# Fitting an antibody to a DUF1830 protein

The surface this antibody covers combines several strands, a loop and neighboring helices, with aromatic side chains lying among positively charged arginines. It belongs to a DUF1830 domain-containing protein from Chroococcaceae.

Target sequence: MDFPDDFQPRQIVYLENNNQRLYAEVIQVVDSRQMCWVRPLILVTFPSDPSVTFEQLPSVTDLRSTADLFWHSTLFRPALDTEVIPFLVGQTATEPSVETNPIDIAQLNQFVRRVWQAYQDAQRVKFES

The binder is an antibody Fv, made of the variable domains of a heavy chain (HC) and a light chain (LC).

Starting sequences: VH: EVQLVESGGGLVQPGGSLRLSCAASGFTFDDYNMNWVRQAPGKGLEWVSYINIIGDTIYYADSVKGRFTISRDNAKNSLYLQMNSLRAEDTAVYYCARLEYGEPFSVYFDHWGQGTLVTVSS VL: DIQLTQSPSSLSASVGDRVTITCQASQDISTSLNWYQQKPGKAPKLLIYDADKLQTGVPSRFSGSGSGTDFTFTISSLQPEDIATYYCQQSYDYNRLTFGGGTKVEIK

Structure prediction before any mutation:
Amino acid sequence: MDFPDDFQPRQIVYLENNNQRLYAEVIQVVDSRQMCWVRPLILVTFPSDPSVTFEQLPSVTDLRSTADLFWHSTLFRPALDTEVIPFLVGQTATEPSVETNPIDIAQLNQFVRRVWQAYQDAQRVKFES
Amino acid sequence: EVQLVESGGGLVQPGGSLRLSCAASGFTFDDYNMNWVRQAPGKGLEWVSYINIIGDTIYYADSVKGRFTISRDNAKNSLYLQMNSLRAEDTAVYYCARLEYGEPFSVYFDHWGQGTLVTVSS
Amino acid sequence: DIQLTQSPSSLSASVGDRVTITCQASQDISTSLNWYQQKPGKAPKLLIYDADKLQTGVPSRFSGSGSGTDFTFTISSLQPEDIATYYCQQSYDYNRLTFGGGTKVEIK
């Protein structure tokens, strides 16, 4: 059982699937349930082809106006503040939307479900092999 | 046992104010986002407001935005709804509801109080 | 707002009948749809979450299905205690949760 018992409020964490990372801020850890509340910050999509990284910057979707996530602590990884600050500066230079964009909600929901599907697939392979 | 007990409902004239309370027990209140949901007599359910576990993220239905204020006091295990500028269409049973998360990442109301009736009579 | 349209608004059926209620969303909500039962004078009770998952303690005659915009709730064999109003509720946009209009189920 992987239980990351060192997450703290205000720490930056991420979920990862393929070439995407959802960075979020920890609001509270609920140890008794092995869950944590996180506030989405950004969804970063990295280029798929590393040979062209000079000319293709990661794309960033600002998710700060969506909604908090309450999910399994073991799905998150710790991130350094330095991983996130460059992306947030770029977002703050653009005026954020006052209202939640339906496309942003869709991207968050789709990403979270892909993370869950990948986790379930990995567990199924362990049992079936 | 999870319990949610609403209070503070009553009869009030249009334009008046009323403050609802919800006392929580049998669970760690600080671990749950909380909501108000209302039901006008003979009508369906209408979500009213949401507040997250620390009280820093709040949402309102358009029909109440600017008139209602949700708050919570985690030290007292209590949820509140301050209702101002009340209208006849605010007449309803008001429920306190606990928001739970399911998988894959979905939310639902897993526990509800008994409700408290607010009547706005012109 | 995501609007949910339940059909029918009411129905009558005999004990033992299969009962089907539909819920149509105004946009794709994946599987983010829940079903609640509300008996007269009582608070709602969750039956089904995430389209097809049965809440603990709920009898197996209740089921749900669907994804995208079209969802179905089924009682496989109606019992007298199932007299209630049933509501669907979307959680895809939980900044603005919305309910369907309800379906009243009665026994003939």
């Amino acid at each position: 059982m992987d239980f990351p018992d060192d997450f703290q409020p205000r720490q930056i964490v991420y979920l990862e699937n393929n070439n995407q990372r959802l960075y979020a801020e920890v609001i509270q850890v609920v140890d008794s349930r092995q869950m944590c509340w996180v506030r989405p910050l950004i969804l970063v999509t990295f280029p798929s082809d590393p040979s062209v990284t000079f000319e293709q910057l990661p794309s960033v979707t600002d998710l700060r106006s969506t909604a908090d996530l309450f999910w399994h602590s073991t799905l998150f990884r710790p991130a350094l503040d330095t991983e996130v600050i460059p992306f947030l500066v770029g977002q703050t230079a653009t005026e954020p939307s006052v209202e939640t964009n339906p496309i942003d909600i869709a991207q968050l929901n789709q990403f979270v479900r892909r993370v869950w599907q990948a986790y379930q697939d990995a567990q199924r392979v362990k049992f079936e092999s | 046992e999870v319990q949610l007990v609403e209070s503070g409902g009553g009869l009030v004239q249009p334009g008046g104010s009323l403050r609802l309370s919800c006392a929580a027990s049998g669970f760690t209140f600080d671990d749950y986002n909380m909501n108000w949901v209302r039901q006008a007599p003979g009508k369906g359910l209408e979500w009213v407001s949401y507040i997250n576990i620390i009280g820093d993220t709040i949402y309102y239905a358009d029909s109440v935005k600017g008139r209602f204020t949700i708050s919570r006091d985690n030290a007292k295990n209590s949820l509140y709804l301050q209702m101002n500028s009340l209208r006849a269409e605010d007449t309803a049973v008001y429920y306190c509801a606990r928001l739970e998360y399911g998988e894959p990442f979905s939310v639902y109301f897993d526990h509800w109080g008994q409700g408290t009736l607010v009547t706005v009579s012109s | 707002d995501i609007q949910l349209t339940q059909s029918p608004s009411s129905l009558s059926a005999s004990v033992g009948d299969r009962v089907t209620i539909t819920c149509q969303a105004s946009q794709d909500i994946s599987t983010s749809l829940n079903w609640y039962q509300q008996k007269p004078g009582k608070a709602p009770k969750l039956l089904i979450y995430d389209a097809d998952k049965l809440q603990t303690g709920v009898p197996s005659r209740f089921s749900g299905s669907g994804s995208g915009t079209d969802f179905t709730f089924t009682i496989s064999s109606l019992q007298p205690e199932d007299i209630a109003t049933y509501y669907c509720q979307q959680s895809y946009d939980y900044n603005r949760l919305t309910f369907g209009g309800g379906t009243k189920v009665e026994i003939k």

Binder residues carry HC or LC, and numbering runs sequentially along each chain. Every structure here is predicted, and every outcome is computed rather than measured. Each trial is compared with the parent sequence, the best design up to that point.

## The strands and the nearby tryptophan

What happens with HC Ile54 to Ala, at a CDR-H2 position that rests against target Ile27? Computed binding goes down sharply, and the parent sequence stays. The variant cannot be placed reliably on the target, but alanine is probably too short to maintain this hydrophobic contact.

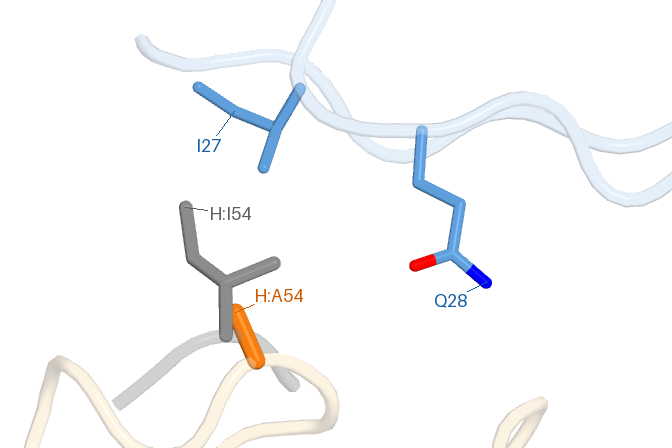
HC Ile54 to Ala beside target Ile27 and Gln28, with the old side chain gray, the new one orange and target residues blue. These views use one predicted model apiece and draw its polar contacts as dashes; the description keeps to bonds found in a majority of the models.

In CDR-H3, HC Glu103 hydrogen-bonds to target His72 and lies against both that residue and target Trp116. How does HC Glu103 to Gly fare? It is predicted to be harmful and is dropped. No dependable pose emerges, though glycine removes the contacting side chain and may loosen the loop.

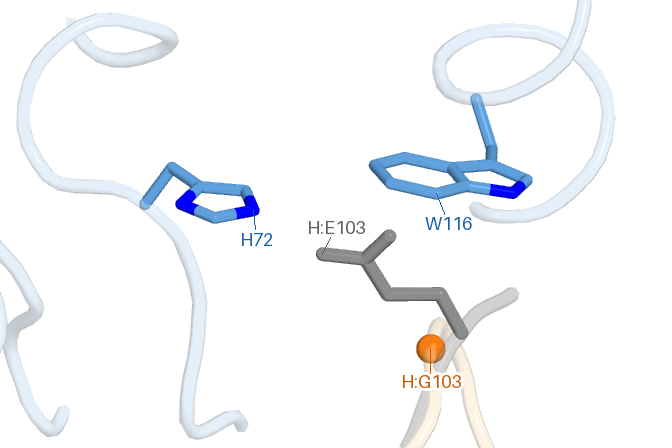
HC Glu103 to Gly near target His72 and Trp116.

## Around the helical arginines

Target Arg113 makes a hydrogen bond with LC Thr31 in CDR-L1 and a salt bridge with LC Asp50 in CDR-L2. What follows from LC Thr31 to Val together with LC Asp50 to Ser? The pair is predicted to destabilize the complex greatly, so neither is kept. The pose is uncertain, but valine's side chain cannot hydrogen-bond and serine has no charge, which likely leaves the arginine short of partners.

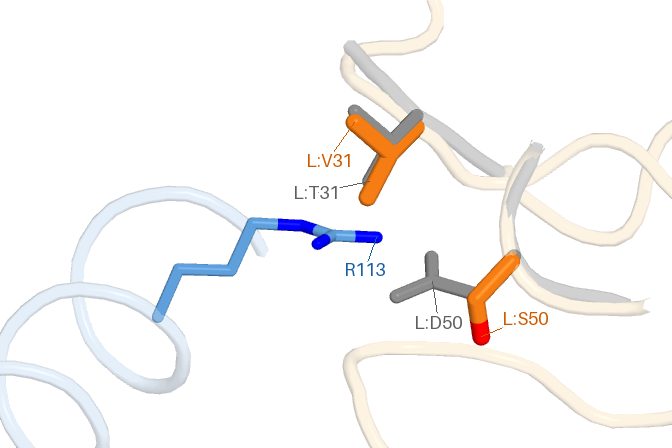
LC Thr31 to Val and LC Asp50 to Ser, laid onto the parent's pose beside target Arg113.

What about HC Glu100 to Leu, at CDR-H3's salt bridge to target Arg33, combined with LC Thr31 to Glu, at the hydrogen bond to target Arg113? Computed binding falls steeply, and the parent sequence stands. There is no trustworthy pose to inspect. Leucine cannot form the salt bridge, and glutamate may fit poorly in threonine's place; either could be responsible.

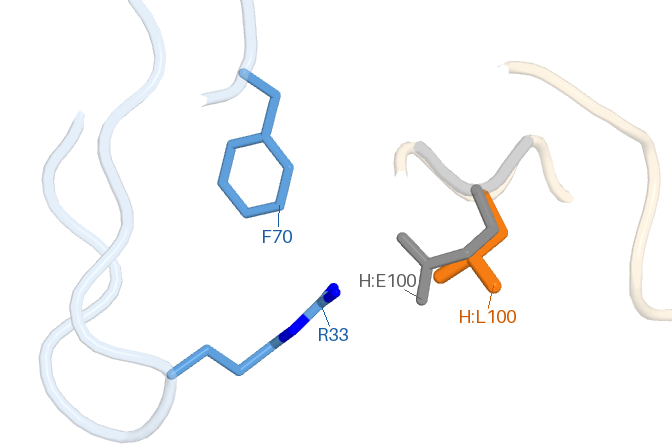
HC Glu100 to Leu near target Arg33 and Phe70.

LC Ser30 in CDR-L1 only grazes target Arg113. What does LC Ser30 to Asp do? It is predicted to be helpful and enters the parent sequence. The aspartate also makes only marginal contact, so the benefit may come from longer-range attraction between opposite charges. Elsewhere, the HC Asp30 backbone gains a hydrogen bond to target Gln28, while LC Tyr92 loses its packing against target Ile105.

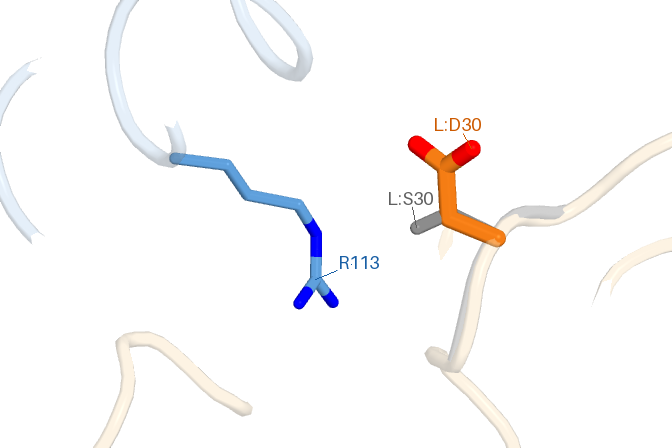
LC Ser30 to Asp beside target Arg113.

The next trial combines HC Tyr32 to Gln, HC Tyr50 to Asn, LC Asp50 to Trp and LC Tyr92 to Thr. Beforehand, HC Tyr32 hydrogen-bonds to target Arg33, HC Tyr50 brushes target Asp68, and LC Asp50 pairs with target Arg113. LC Tyr92 in CDR-L3 touches target Ala106 and bonds through its backbone to target Asn109. Which way does computed binding move?

It goes far down, and the set is discarded. LC Trp50 lies against target Arg113 without a salt bridge, HC Gln32 and LC Thr92 keep only faint contacts, and HC Asn50 has no steady partner. The accumulated losses probably matter, but no single substitution can be blamed.

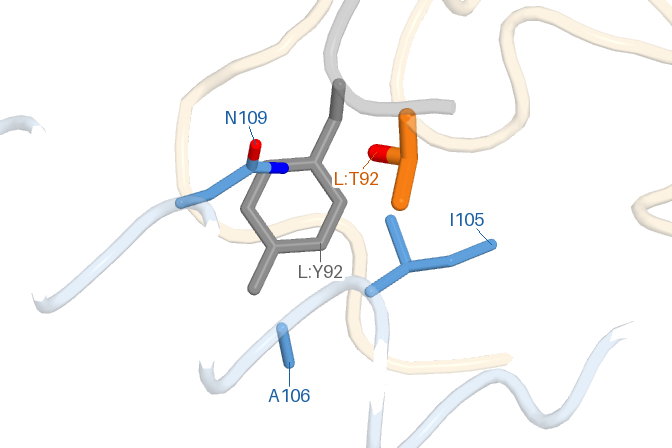
LC Tyr92 to Thr near target Ile105, Ala106 and Asn109.

How does the complex respond to LC Ser32 to Asp, where the CDR-L1 serine hydrogen-bonds to target Arg113? The substitution is predicted to destabilize it and is left behind. The aspartate forms a salt bridge with that arginine, but LC Thr31 and LC Asp50 lose their bonds to it. A new acid this close apparently competes with existing partners.

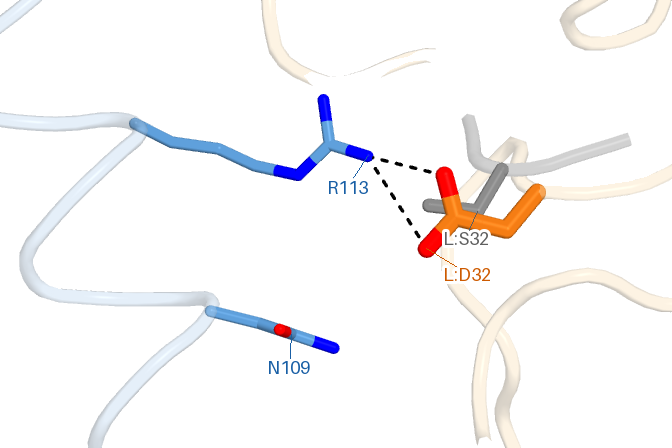
LC Ser32 to Asp beside target Asn109 and Arg113.

## The aromatic patch under CDR-H3

HC Tyr101 nestles against target Trp37 and Phe70. What comes of HC Tyr101 to Ala? Computed binding goes down, so tyrosine stays. Alanine still reaches target Phe70 but not Trp37, and HC Phe105 loses contact with target Trp71. A large ring likely fills this aromatic surface better than a methyl group.

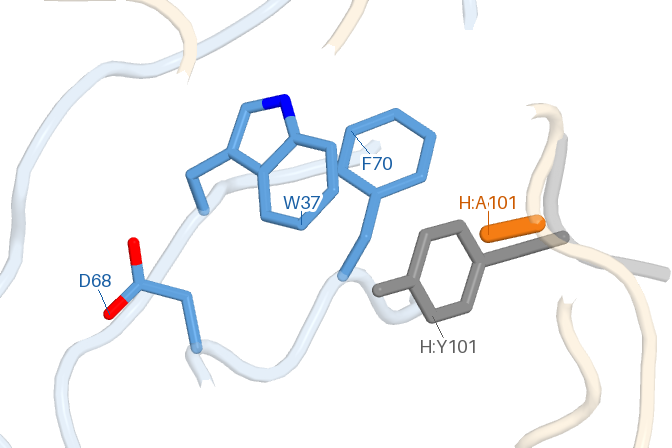
HC Tyr101 to Ala among target Trp37, Asp68 and Phe70.

And HC Pro104 to Met, where the proline just skims target Trp116? This is predicted to be very harmful and is not retained. With no reliable pose, contacts cannot explain the result. Proline restricts the backbone and may hold CDR-H3 in shape.

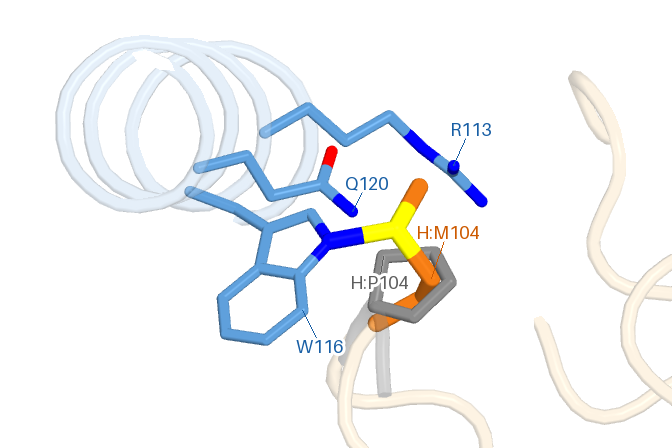
HC Pro104 to Met near target Arg113, Trp116 and Gln120.

HC Thr57 in CDR-H2 lightly touches target Arg39 and Asp68, while HC Phe105 sits against target Leu69, Trp71 and Val112. What is the effect of HC Thr57 to Asn plus HC Phe105 to Tyr? Together they are predicted to stabilize the complex, and both join the parent sequence.

HC Tyr105 keeps the ring contacts, hydrogen-bonds to the backbone of target Phe70, and uses its own backbone to bond to target Arg113. HC Asn57 only brushes the target loop from Thr66 to Asp68. Adding a hydroxyl while preserving packing is a plausible explanation, though neither substitution is tested alone.

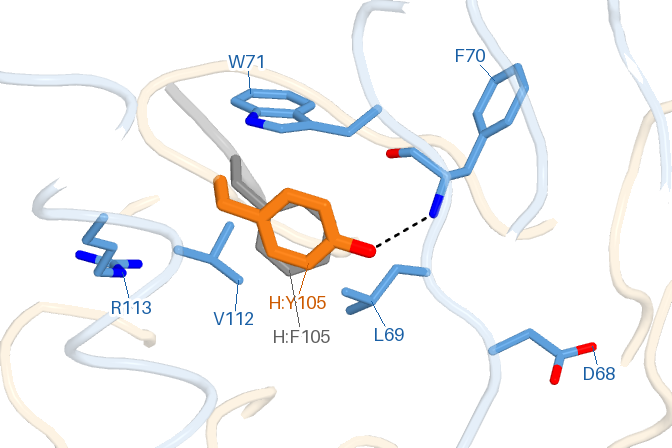
HC Phe105 to Tyr among target Leu69, Phe70, Trp71, Val112 and Arg113.

HC Glu103 now touches target Trp71 and Trp116 and hydrogen-bonds to target His72. Where does HC Glu103 to Tyr lead? Computed binding drops, and glutamate remains. Tyrosine bonds to target Trp116 and lies against it and target Gln120, but the bond to target His72 disappears, as does that between HC Tyr105 and target Phe70. Since glycine also fares worse, glutamate's particular reach and charge may suit this spot.

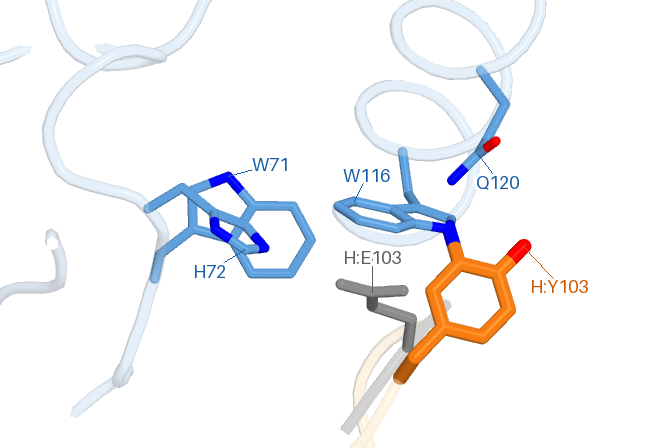
HC Glu103 to Tyr near target Trp71, His72, Trp116 and Gln120.

## The strand contacts and the loop facing CDR-L3

Back at the contact with target Ile27, what does HC Ile54 to Leu bring? It is predicted to be harmless but no real gain, so the parent sequence is unchanged. Leucine covers the same target residue. Taken with alanine's result, this suggests that hydrophobic bulk matters more than exact branching.

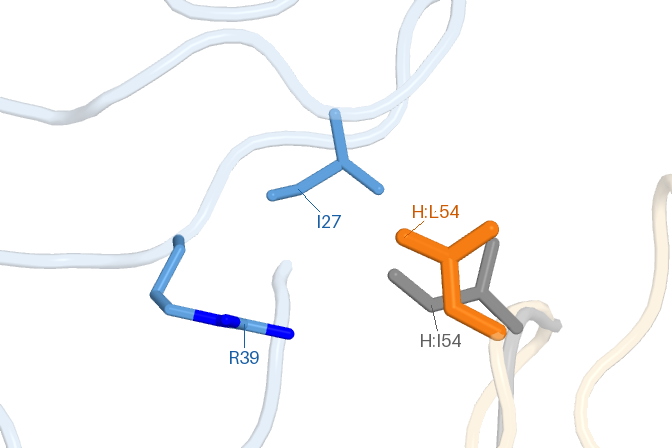
HC Ile54 to Leu beside target Ile27 and Arg39.

Consider HC Tyr32 to Gln, HC Ile53 to Val, LC Asp93 to Gly and LC Tyr94 to Arg together. HC Tyr32 in CDR-H1 hydrogen-bonds to target Arg33, and HC Ile53 in CDR-H2 contacts target Ile27, Gln28 and Trp37. In CDR-L3, LC Asp93 grazes target Ile105 and LC Tyr94 hydrogen-bonds to target Asn109. How does the combination perform?

Computed binding goes up, and the whole set is carried forward. LC Arg94 keeps the bond to target Asn109, rests on target Leu69, and bonds to the backbone of target Ala67 and Asp68. HC Val53 retains target Gln28 and Trp37, while HC Gln32 and LC Gly93 make little contact. Arginine's length and hydrogen-bond donors may suit the loop's backbone, although the credit cannot be divided. HC Gln32 also appeared in a discarded set, so its own effect is unresolved.

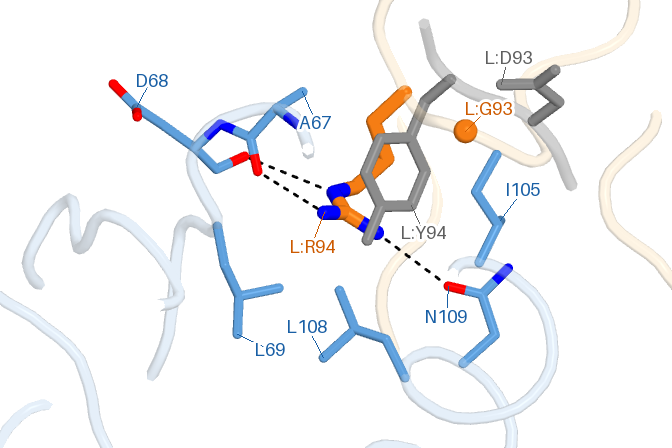
LC Tyr94 to Arg and LC Asp93 to Gly near target Ala67, Asp68, Leu69, Ile105 and Asn109.

What results from HC Ile54 to Val with LC Asn95 to Arg, where the old residues lean on target Ile27 and Ala67, respectively? The pair is predicted to be strongly harmful and is set aside. Valine still meets target Ile27, and arginine hydrogen-bonds to target Thr100 and the backbone of target Val98, while HC Tyr59 loses its bond to the backbone of target Ser65. These contacts do not readily explain so large a drop. The smaller valine, the bulkier arginine or both could contribute.

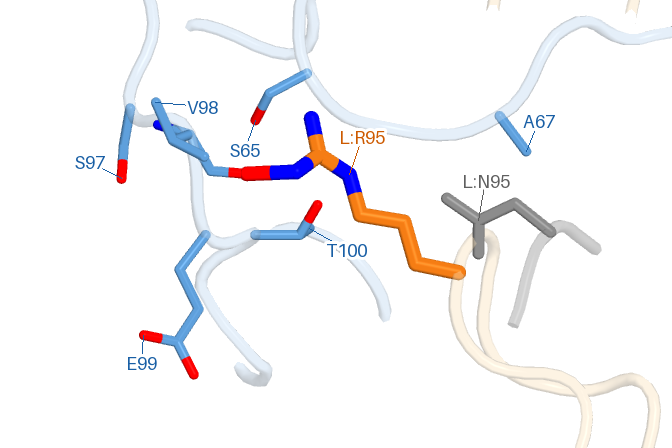
LC Asn95 to Arg near target Ser65, Ala67, Val98 and Thr100.

## The whole interface

The best design carries HC Tyr32 to Gln, Ile53 to Val, Thr57 to Asn and Phe105 to Tyr, along with LC Ser30 to Asp, Asp93 to Gly and Tyr94 to Arg. Its computed binding is far above that of the start, and its interface is predicted with confidence.

Final sequences: VH: EVQLVESGGGLVQPGGSLRLSCAASGFTFDDQNMNWVRQAPGKGLEWVSYINVIGDNIYYADSVKGRFTISRDNAKNSLYLQMNSLRAEDTAVYYCARLEYGEPYSVYFDHWGQGTLVTVSS VL: DIQLTQSPSSLSASVGDRVTITCQASQDIDTSLNWYQQKPGKAPKLLIYDADKLQTGVPSRFSGSGSGTDFTFTISSLQPEDIATYYCQQSYGRNRLTFGGGTKVEIK

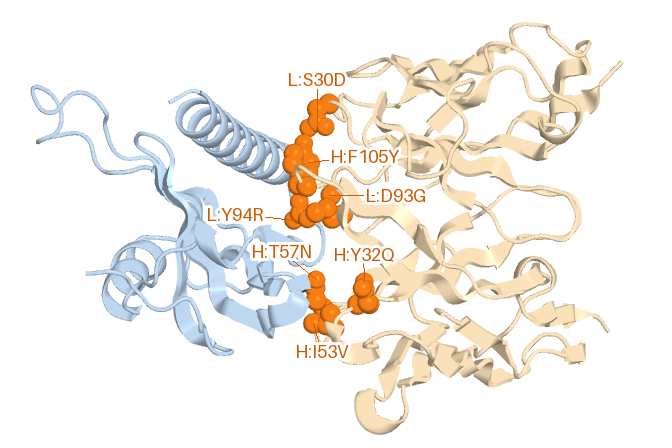
The final complex, with the target pale blue, the binder pale orange and side chains that differ from the start as orange spheres.

The predictions favor aromatic rings at HC 101 and HC 105. In the final model, HC Tyr101 covers target Met35, Phe70 and Trp71, while HC Tyr105 meets target Asn109, Val112 and Arg113. Between them, HC Glu103 and HC Pro104 are preferred to every replacement tried. Target Ile27 is best matched by isoleucine or leucine at HC 54.

Around these contacts, the favored design sets acids against arginines: HC Glu100 with target Arg33, HC Asp56 with target Arg39, and LC Asp30, now in a salt bridge, with target Arg113, supported by a hydrogen bond from LC Thr31. LC Arg94 supplies donors to the target loop's backbone.

The predictions argue against shrinking HC 54 or HC 101 to alanine, stripping polar partners from the target's arginines, adding a competing acid at LC 32, or combining valine at HC 54 with arginine at LC 95.